# A minibinder against Mucor triacylglycerol lipase

The binder covers a largely helical surface of the target, triacylglycerol lipase from Mucor, where aromatic and aliphatic side chains lie beside more polar loops. The starting design has 65 residues and meets this surface with its first and third helices. The structures and binding effects described here may be plausible, but all are computed and none is measured.

Target sequence, possibly a single domain of the enzyme: MMPAFFESHNCPICLSPNETASHLLFDCPSKEKVWQGVIFDFLWPTTSITDIKEALLSLDFSDIWYSQVKGIHPYRILLITLSQIWVAHMRFVFDDTILVPEAILVHIHSTVRQTVDEDQIHSLL

Starting binder: MKNFSLDFIEYLIMFAKRMRRNGNPKAAEVEAEVEALYDEVDNSDESDEYYLSLMLVAPLLLVQL

Modelled complex:
Amino acid sequence: MMPAFFESHNCPICLSPNETASHLLFDCPSKEKVWQGVIFDFLWPTTSITDIKEALLSLDFSDIWYSQVKGIHPYRILLITLSQIWVAHMRFVFDDTILVPEAILVHIHSTVRQTVDEDQIHSLL
Amino acid sequence: MKNFSLDFIEYLIMFAKRMRRNGNPKAAEVEAEVEALYDEVDNSDESDEYYLSLMLVAPLLLVQL
């Protein structure tokens, strides 16, 4: 019998009790791996997940200013990551798609590149 | 994509209701916003691009909780 995720307050992935929004988006082990990968690949190396949480809660990105990728501000990278984590969580819940942090990072890299390319096309038009 | 979006929004409604029971002071406002979004989407007939764009809004609502 498959557990009904609507009947449980636990994280459906790691079963942590009484899942909060912070757990769903950041603290679940799989999501933490995604954020660490984003920090290493895109941001200033000493950026913490706490720094990211605070920026997203306040919508104040002045302390997260550095992007390793030219042509994109870090706040867009953070929003892309948040969106990809949310979609991956929902695919696990509704489609039984295993959440694989490395696959999510590939999608984030692809989306970042597409965003930069679209901005360049707009500037030429 | 409409039905997929409605499932995601319904999940958010359930999550907000749980946070409200747990005493989160922002949960009532988020619940009302998400319920209104559900009704708007349920009554809509839009492109798949429109419904995909809602995925960008959902996590920003969730972060408040």
């Amino acid at each position: 019998m498959m557990p009904a995720f609507f009947e449980s307050h636990n994280c459906p992935i790691c079963l942590s009790p009484n899942e909060t929004a912070s757990h769903l988006l950041f603290d679940c082990p799989s999501k933490e791996k995604v954020w660490q990968g984003v920090i290493f690949d895109f941001l200033w190396p000493t950026t913490s997940i706490t720094d990211i949480k605070e920026a997203l809660l306040s919508l104040d990105f002045s302390d997260i200013w550095y992007s390793q990728v030219k042509g994109i501000h870090p706040y867009r990278i953070l929003l892309i990551t948040l969106s990809q984590i949310w979609v991956a969580h929902m695919r696990f819940v509704f489609d039984d798609t295993i959440l694989v942090p490395e696959a999510i990072l590939v999608h984030i890299h692809s989306t970042v590149r597409q965003t930069v390319d679209e901005d360049q096309i707009h500037s030429l038009l | 994509m409409k039905n997929f979006s409605l499932d995601f929004i319904e999940y958010l409604i359930m999550f907000a209701k749980r946070m409200r029971r747990n005493g989160n002071p922002k949960a009532a406002e988020v619940e009302a916003e998400v319920e209104a979004l559900y009704d708007e989407v349920d009554n809509s007939d839009e492109s798949d691009e429109y419904y995909l764009s809602l995925m960008l809004v959902a996590p920003l609502l969730l972060v408040q909780l």

Each variant is made from, and compared with, the parent sequence, meaning the best design so far. Mutations always refer to the binder.

## The two contact helices

Q: Binder Arg18, in helix 1, rests against target His9 and hydrogen-bonds to the backbone of target Glu19. What does R18L do?

A: Predicted binding is weaker, and the model finds no reliable placement for the binder. Leucine cannot donate a side-chain hydrogen bond, so losing the link to the target loop probably matters.

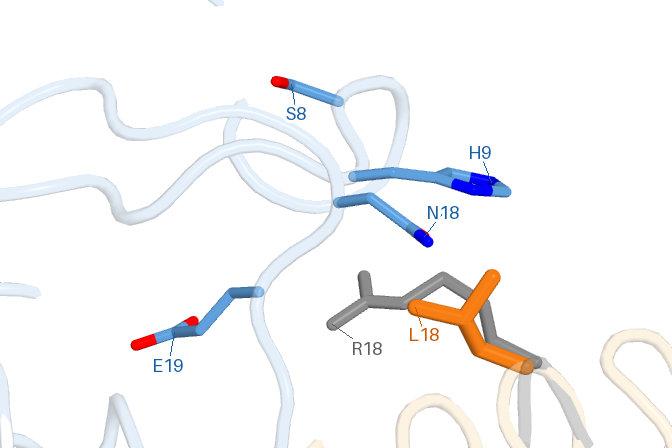
R18L overlaid on the parent pose, with the old side chain gray, the new one orange, and target Ser8, His9, Asn18 and Glu19 blue. Dashes in these pictures mark polar contacts in a single prediction; the text goes by what most predictions agree on, which may be fewer bonds.

Q: Binder Asp7 lies against target Phe94. What happens when D7R reverses its charge?

A: The calculation disfavors it and leaves the bound arrangement uncertain. Arginine's length or charge may be unsuitable here, but the original contact does not explain the result.

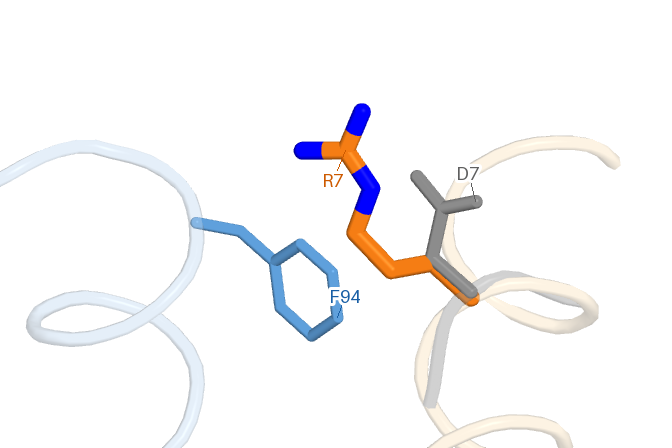
D7R on the parent pose, beside target Phe94.

Q: Binder Asn22 has no steady partner, while Leu62 in helix 3 touches target Ala21, Leu24, Leu25 and Trp86. How do N22W and L62F fare together?

A: By the model, this variant is less likely to bind. No dependable complex emerges. Phenylalanine may crowd the space that leucine fills, though the new tryptophan could also be responsible.

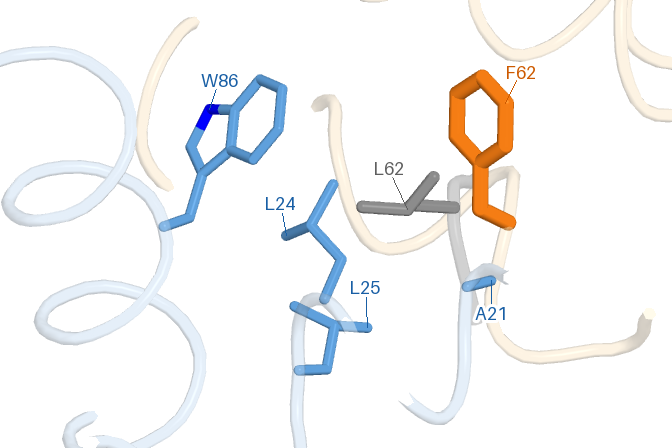
L62F on the parent pose, among target Ala21, Leu24, Leu25 and Trp86.

Q: Binder Phe8 contacts target Trp86, Met90 and Phe94, and binder Arg18 reaches target His9 and Glu19. What follows from F8A with R18E?

A: The pair is predicted to be damaging, and the binder's position is unresolved. Glutamate, like leucine, cannot replace arginine as a donor to the target backbone. That may be enough to explain the loss, so the effect of F8A remains open.

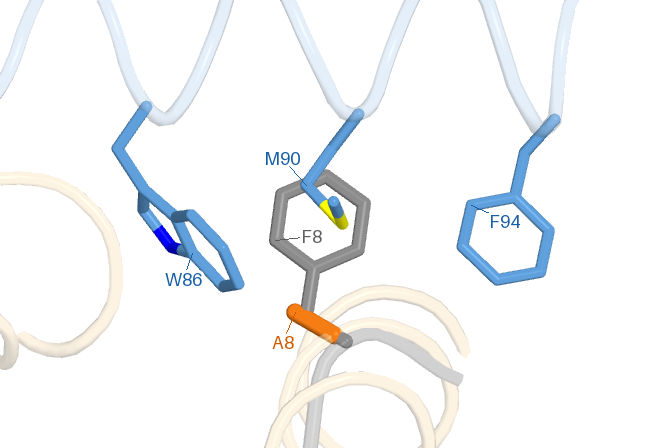
F8A on the parent pose, facing target Trp86, Met90 and Phe94.

Q: What if L62A shortens the binder leucine that meets target Ala21, Leu24, Leu25 and Trp86?

A: Computed binding weakens, with no well-defined complex. Alanine probably covers too little of this nonpolar patch. The starting design remains the parent sequence.

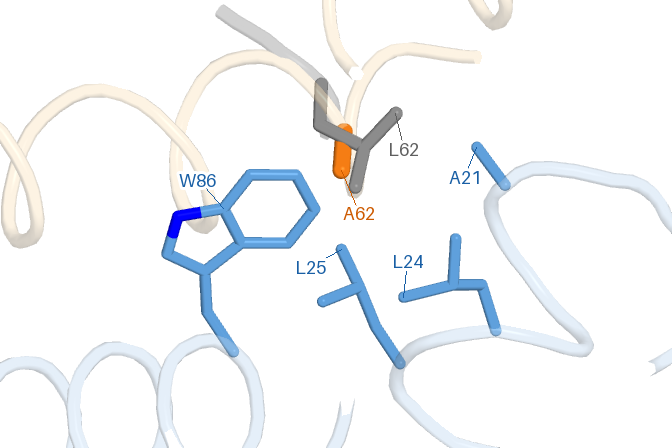
L62A on the parent pose, near target Ala21, Leu24, Leu25 and Trp86.

Q: Binder Leu12 leans on target Trp86, and binder Asn22 lacks a lasting contact. What do L12A and N22Q bring?

A: Predicted binding is much stronger, and both mutations enter the parent sequence. Binder Ala12 still touches target Trp86, while binder Gln22 and Arg18 both hydrogen-bond to target Asn18. Binder Leu56 gains target Leu79, although binder Leu62 leaves target Ala21, Leu24 and Leu25. Alanine may let the helix settle around the bulky tryptophan, and glutamine's extra reach may suit the loop, but neither mutation is tested alone.

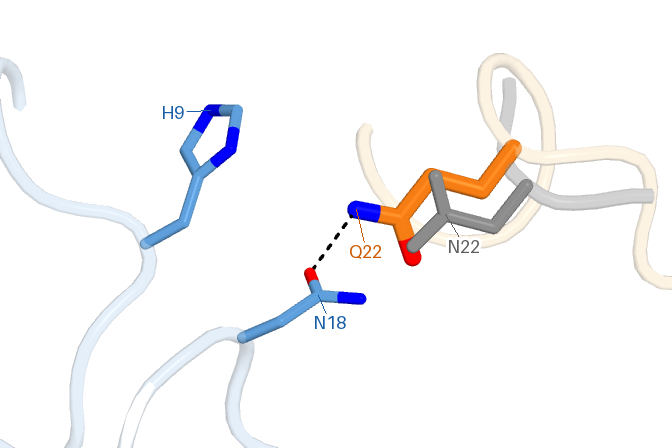
N22Q with target His9 and Asn18.

Q: Binder Gln64, late in helix 3, touches target Leu57. How does Q64V compare?

A: It is disfavored by the calculation. Valine keeps that contact, but binder Arg18 and Gln22 lose their hydrogen bonds to target Asn18, and Gln22 bonds to target His9 instead. This distant rearrangement may account for the loss, though its cause is unclear.

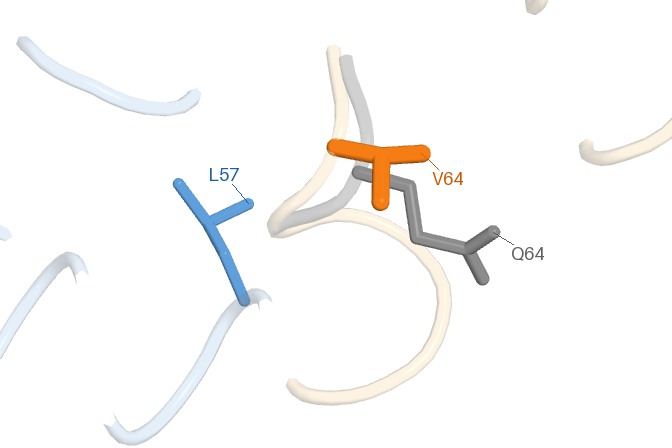
Q64V beside target Leu57.

## The aromatic face and the leucine-rich patch

Q: Binder Tyr11 sits among target Phe5, His89, Met90, Val93 and Phe94, hydrogen-bonding to His89. Binder Leu60 meets target Leu79 and Leu82. What is the effect of Y11L with L60V?

A: The variant is far less likely to bind, by the model, which cannot place it with confidence. Removing tyrosine's ring and hydroxyl plausibly costs both packing and a hydrogen bond, and the shorter valine may add to the loss.

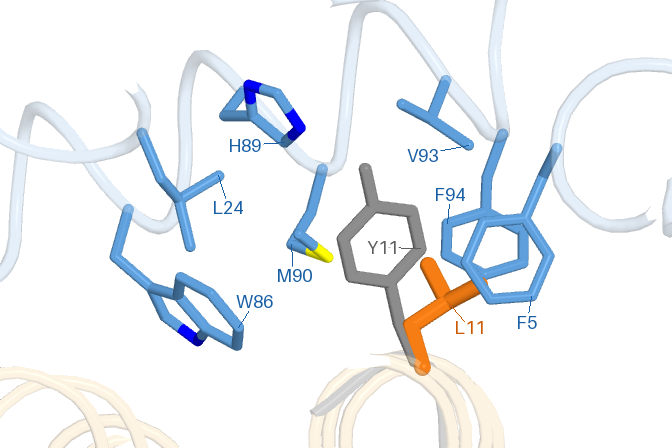
Y11L on the parent pose, with target residues including His89, Met90, Val93 and Phe94.

Q: Binder Pro59 lies on target Leu82 and Trp86, and binder Leu60 on target Leu79 and Leu82. What if P59F and L60Y make both aromatic?

A: Predicted binding is far weaker. No trustworthy pose results, perhaps because neighboring rings are too bulky for helix 3 to seat.

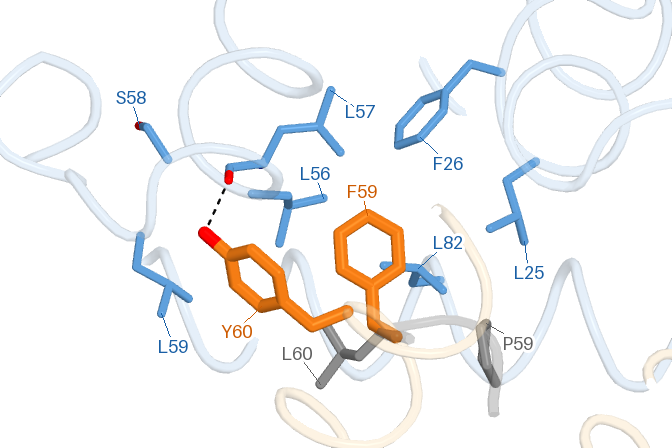
P59F and L60Y with target residues including Leu25, Phe26, Leu57 and Leu82.

Q: What does P59F do alone, replacing the proline next to target Leu82 and Trp86?

A: The calculation disfavors it. The new ring touches target Leu25, Phe26, Leu57 and Leu82, and the binder shifts. Its Phe4 gains target Ser83, Gln84 and Val87, but its Asp7 loses target Phe94 and its Phe8 loses target Met90 and Phe94. The ring seems to find room at the expense of helix 1 contacts. The larger loss in the preceding pair suggests that L60Y adds harm there.

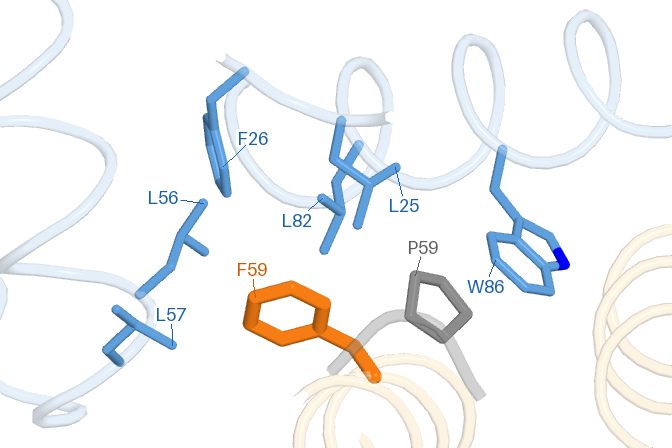
P59F among target Leu25, Phe26, Leu56, Leu57, Leu82 and Trp86.

Q: Binder Tyr11 hydrogen-bonds to target His89 amid nonpolar neighbors, and binder Gln22 bonds to target Asn18. How does Y11R with Q22M rank?

A: This combination is predicted to be severely damaging, and its docking is uncertain. Arginine would bring a charge into mostly nonpolar surroundings, while methionine lacks glutamine's amide. Either could be responsible.

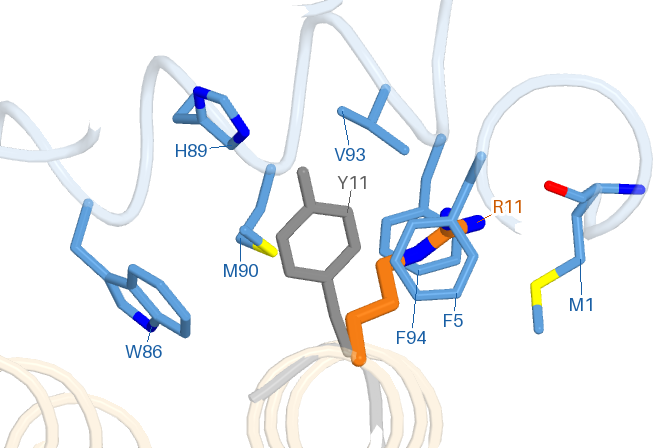
Y11R on the parent pose, with target residues including Phe5, His89 and Phe94.

Q: Binder Phe15 covers target Glu19, Thr20, Ala21 and Leu24, whereas the binder's terminal Leu65 only grazes target Ala21. What comes of F15L with L65V?

A: Modelled binding weakens sharply, without a settled pose. Since Leu65 makes so little contact, losing the broad phenylalanine ring is the likelier cause, though the pair cannot prove it.

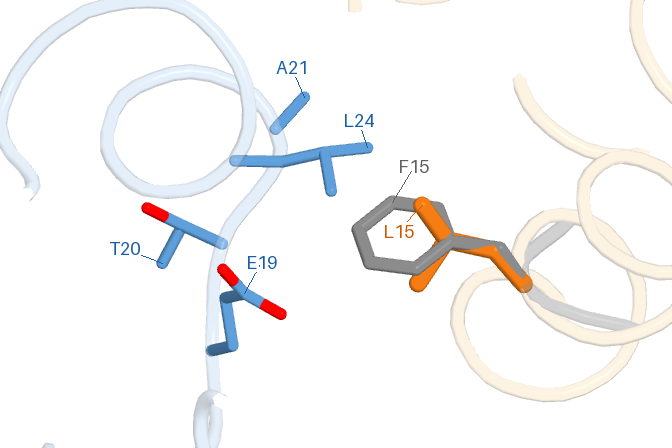
F15L on the parent pose, over target Glu19, Thr20, Ala21 and Leu24.

Q: Binder Tyr11 faces target His89 and its neighbors, and binder Phe15 faces the stretch around target Ala21. What happens with Y11E and F15I?

A: Binding becomes much less likely in the model, and no clear complex forms. Both rings are gone, and burying glutamate among nonpolar groups is probably costly because it must shed water.

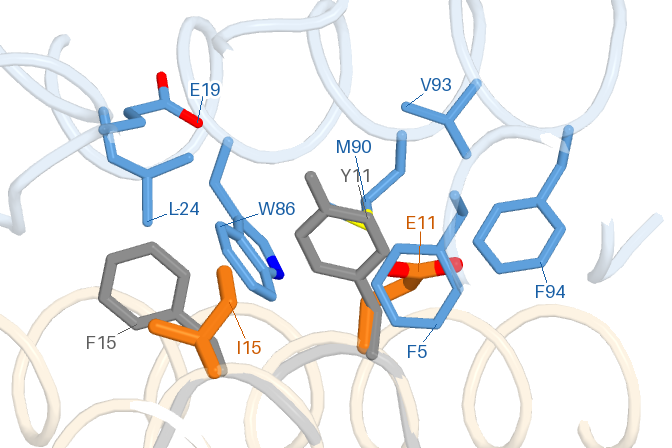
Y11E and F15I on the parent pose, with target residues including Glu19, Leu24, Trp86 and Phe94.

Q: What about Y11S and Q22I, which replace the binder's hydrogen-bond partners for target His89 and Asn18?

A: The calculation strongly disfavors them and gives no reliable arrangement. Serine retains a hydroxyl but probably cannot reach as far as tyrosine or fill its space, and isoleucine's side chain cannot hydrogen-bond. Their separate effects are unknown.

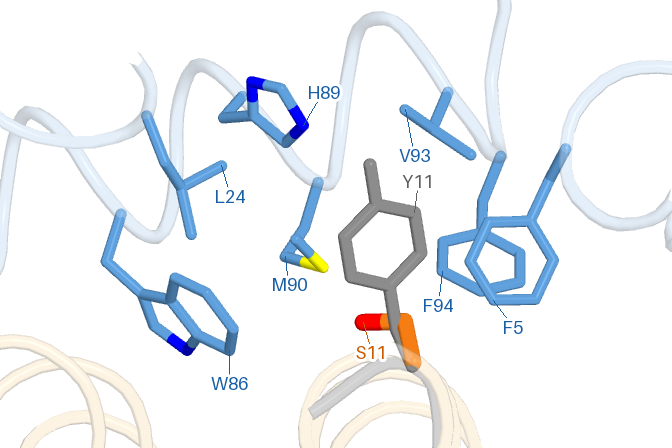
Y11S on the parent pose, with target residues including Trp86, His89, Met90 and Phe94.

## Along and beside the target helix bearing Trp86

Q: Binder Met55 touches target Val87, and binder Leu56 touches target Leu79 and Leu82. What do M55S and L56G do?

A: Predicted binding is stronger, and both are carried forward. Binder Ser55 hydrogen-bonds to target Ser83, while binder Gly56 only brushes target Leu82 and Ser83. Binder Leu60 gains target Leu59, and binder Val63 trades target Leu25 for Leu82. The new hydrogen bond, easier seating of a less bulky helix 3, or both may explain the gain.

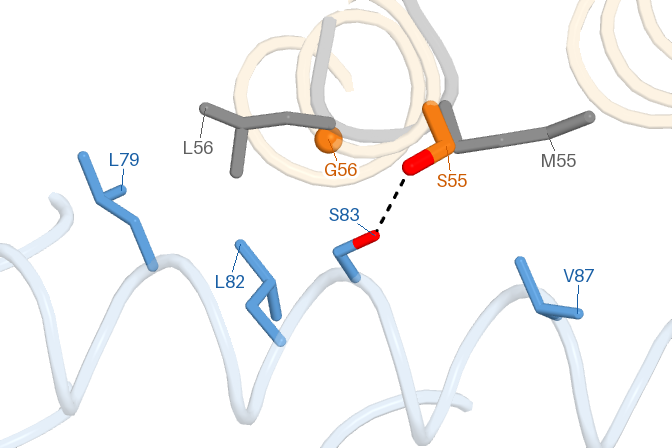
M55S and L56G near target Leu79, Leu82, Ser83 and Val87.

Q: Binder Phe8 now meets target Met90 and Phe94, which binder Tyr11 also touches along with target Trp86, His89 and Val93. How do F8I and Y11L fare?

A: They are predicted to be highly damaging. The binder moves, with Ile8 against target Trp86 and Val87, a backbone hydrogen bond joining it to Trp86, and Leu11 against target Trp86 and Met90. Despite some new packing, binder Asp7, Phe15 and Arg18 lose target Phe94, Thr20 and His9, respectively, and binder Glu49 nears the like-charged target Glu118. Tyrosine loss is the likely cause, since every variant lacking it fares poorly.

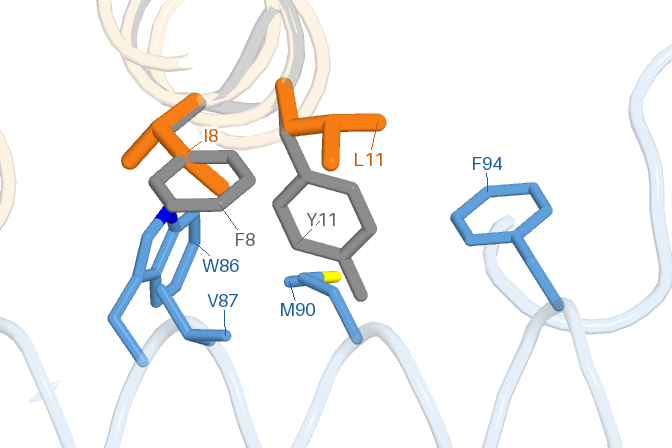
F8I and Y11L near target Trp86, Val87, Met90 and Phe94, with the old binder overlaid on the new pose.

Q: Binder Leu60 contacts target Leu56, Leu59, Leu79 and Leu82, and binder Val63 contacts target Phe26, Leu56, Leu57 and Leu82. What results from L60W with V63W?

A: Expected binding is far weaker, and the model cannot settle on a placement. This patch is nonpolar but probably has too little room for both tryptophans.

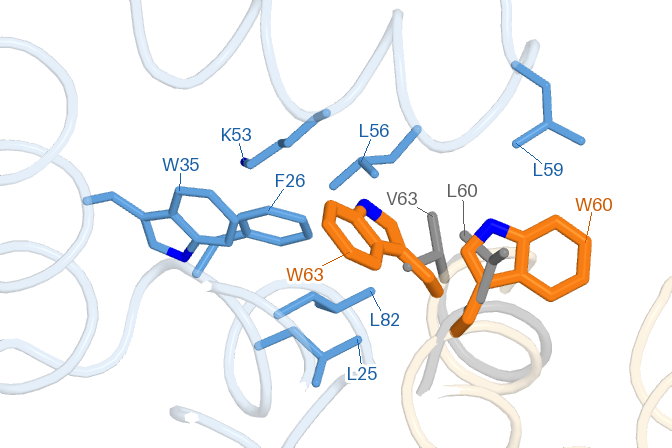
L60W and V63W on the parent pose, with target residues including Phe26, Leu56, Leu59 and Leu82.

Q: What does F8S do in place of the binder ring that lies against target Met90 and Phe94?

A: It is favored by the calculation and joins the parent sequence. Binder Ser8 still touches target Met90, and binder Phe4 now rests on target Val87, Met90 and Arg91. A small residue at position 8 may make room for this neighboring ring. That also suggests R18E is the main liability in the earlier pairing with F8A.

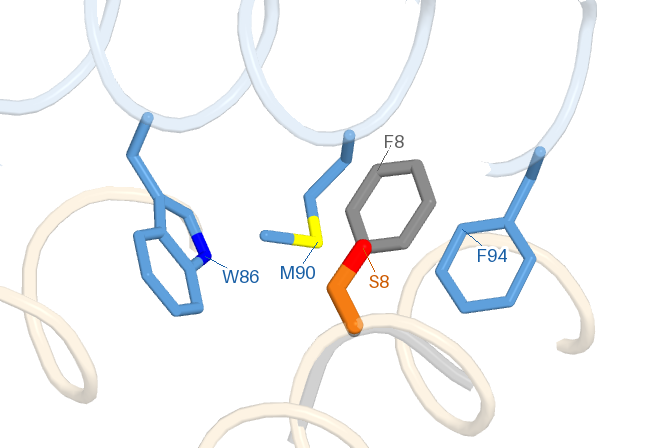
F8S facing target Trp86, Met90 and Phe94.

## The whole interface

The best design carries F8S, L12A, N22Q, M55S and L56G. Its predicted binding is much stronger than that of the start, and its interface is modelled with confidence.

Final binder: MKNFSLDSIEYAIMFAKRMRRQGNPKAAEVEAEVEALYDEVDNSDESDEYYLSLSGVAPLLLVQL

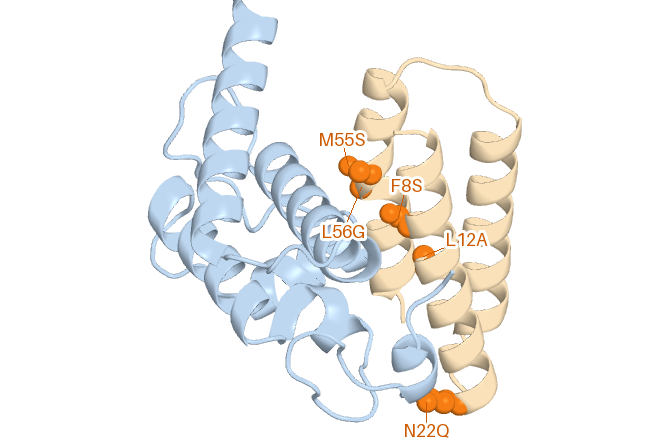
The final complex, with the target pale blue, the binder pale orange and side chains that differ from the start as orange spheres.

On helix 1, the predictions favor aromatic anchors: binder Tyr11 hydrogen-bonding to target His89 amid nonpolar neighbors, Phe15 over target Thr20, Ala21 and Leu24, and Phe4 near target Val87 and Met90. None of these is mutated alone, so their roles are inferred. At the edges, the predictions favor keeping binder Asp7 and using long hydrogen-bond donors, Arg18 and Gln22, toward the target loop at Asn18 and Glu19.

On helix 3, they favor moderately sized nonpolar residues, binder Pro59, Leu60, Leu62 and Val63, against target Trp86 and the leucine-rich patch, with glutamine preferred to valine at position 64. Small residues at binder positions 8, 12, 55 and 56 appear to suit the target helix bearing Trp86, with binder Ser55 bonding to target Ser83.

The calculations argue against replacing binder Tyr11, Phe15 or Arg18, trimming Leu62 to alanine, or placing large aromatic rings at positions 59, 60, 62 and 63.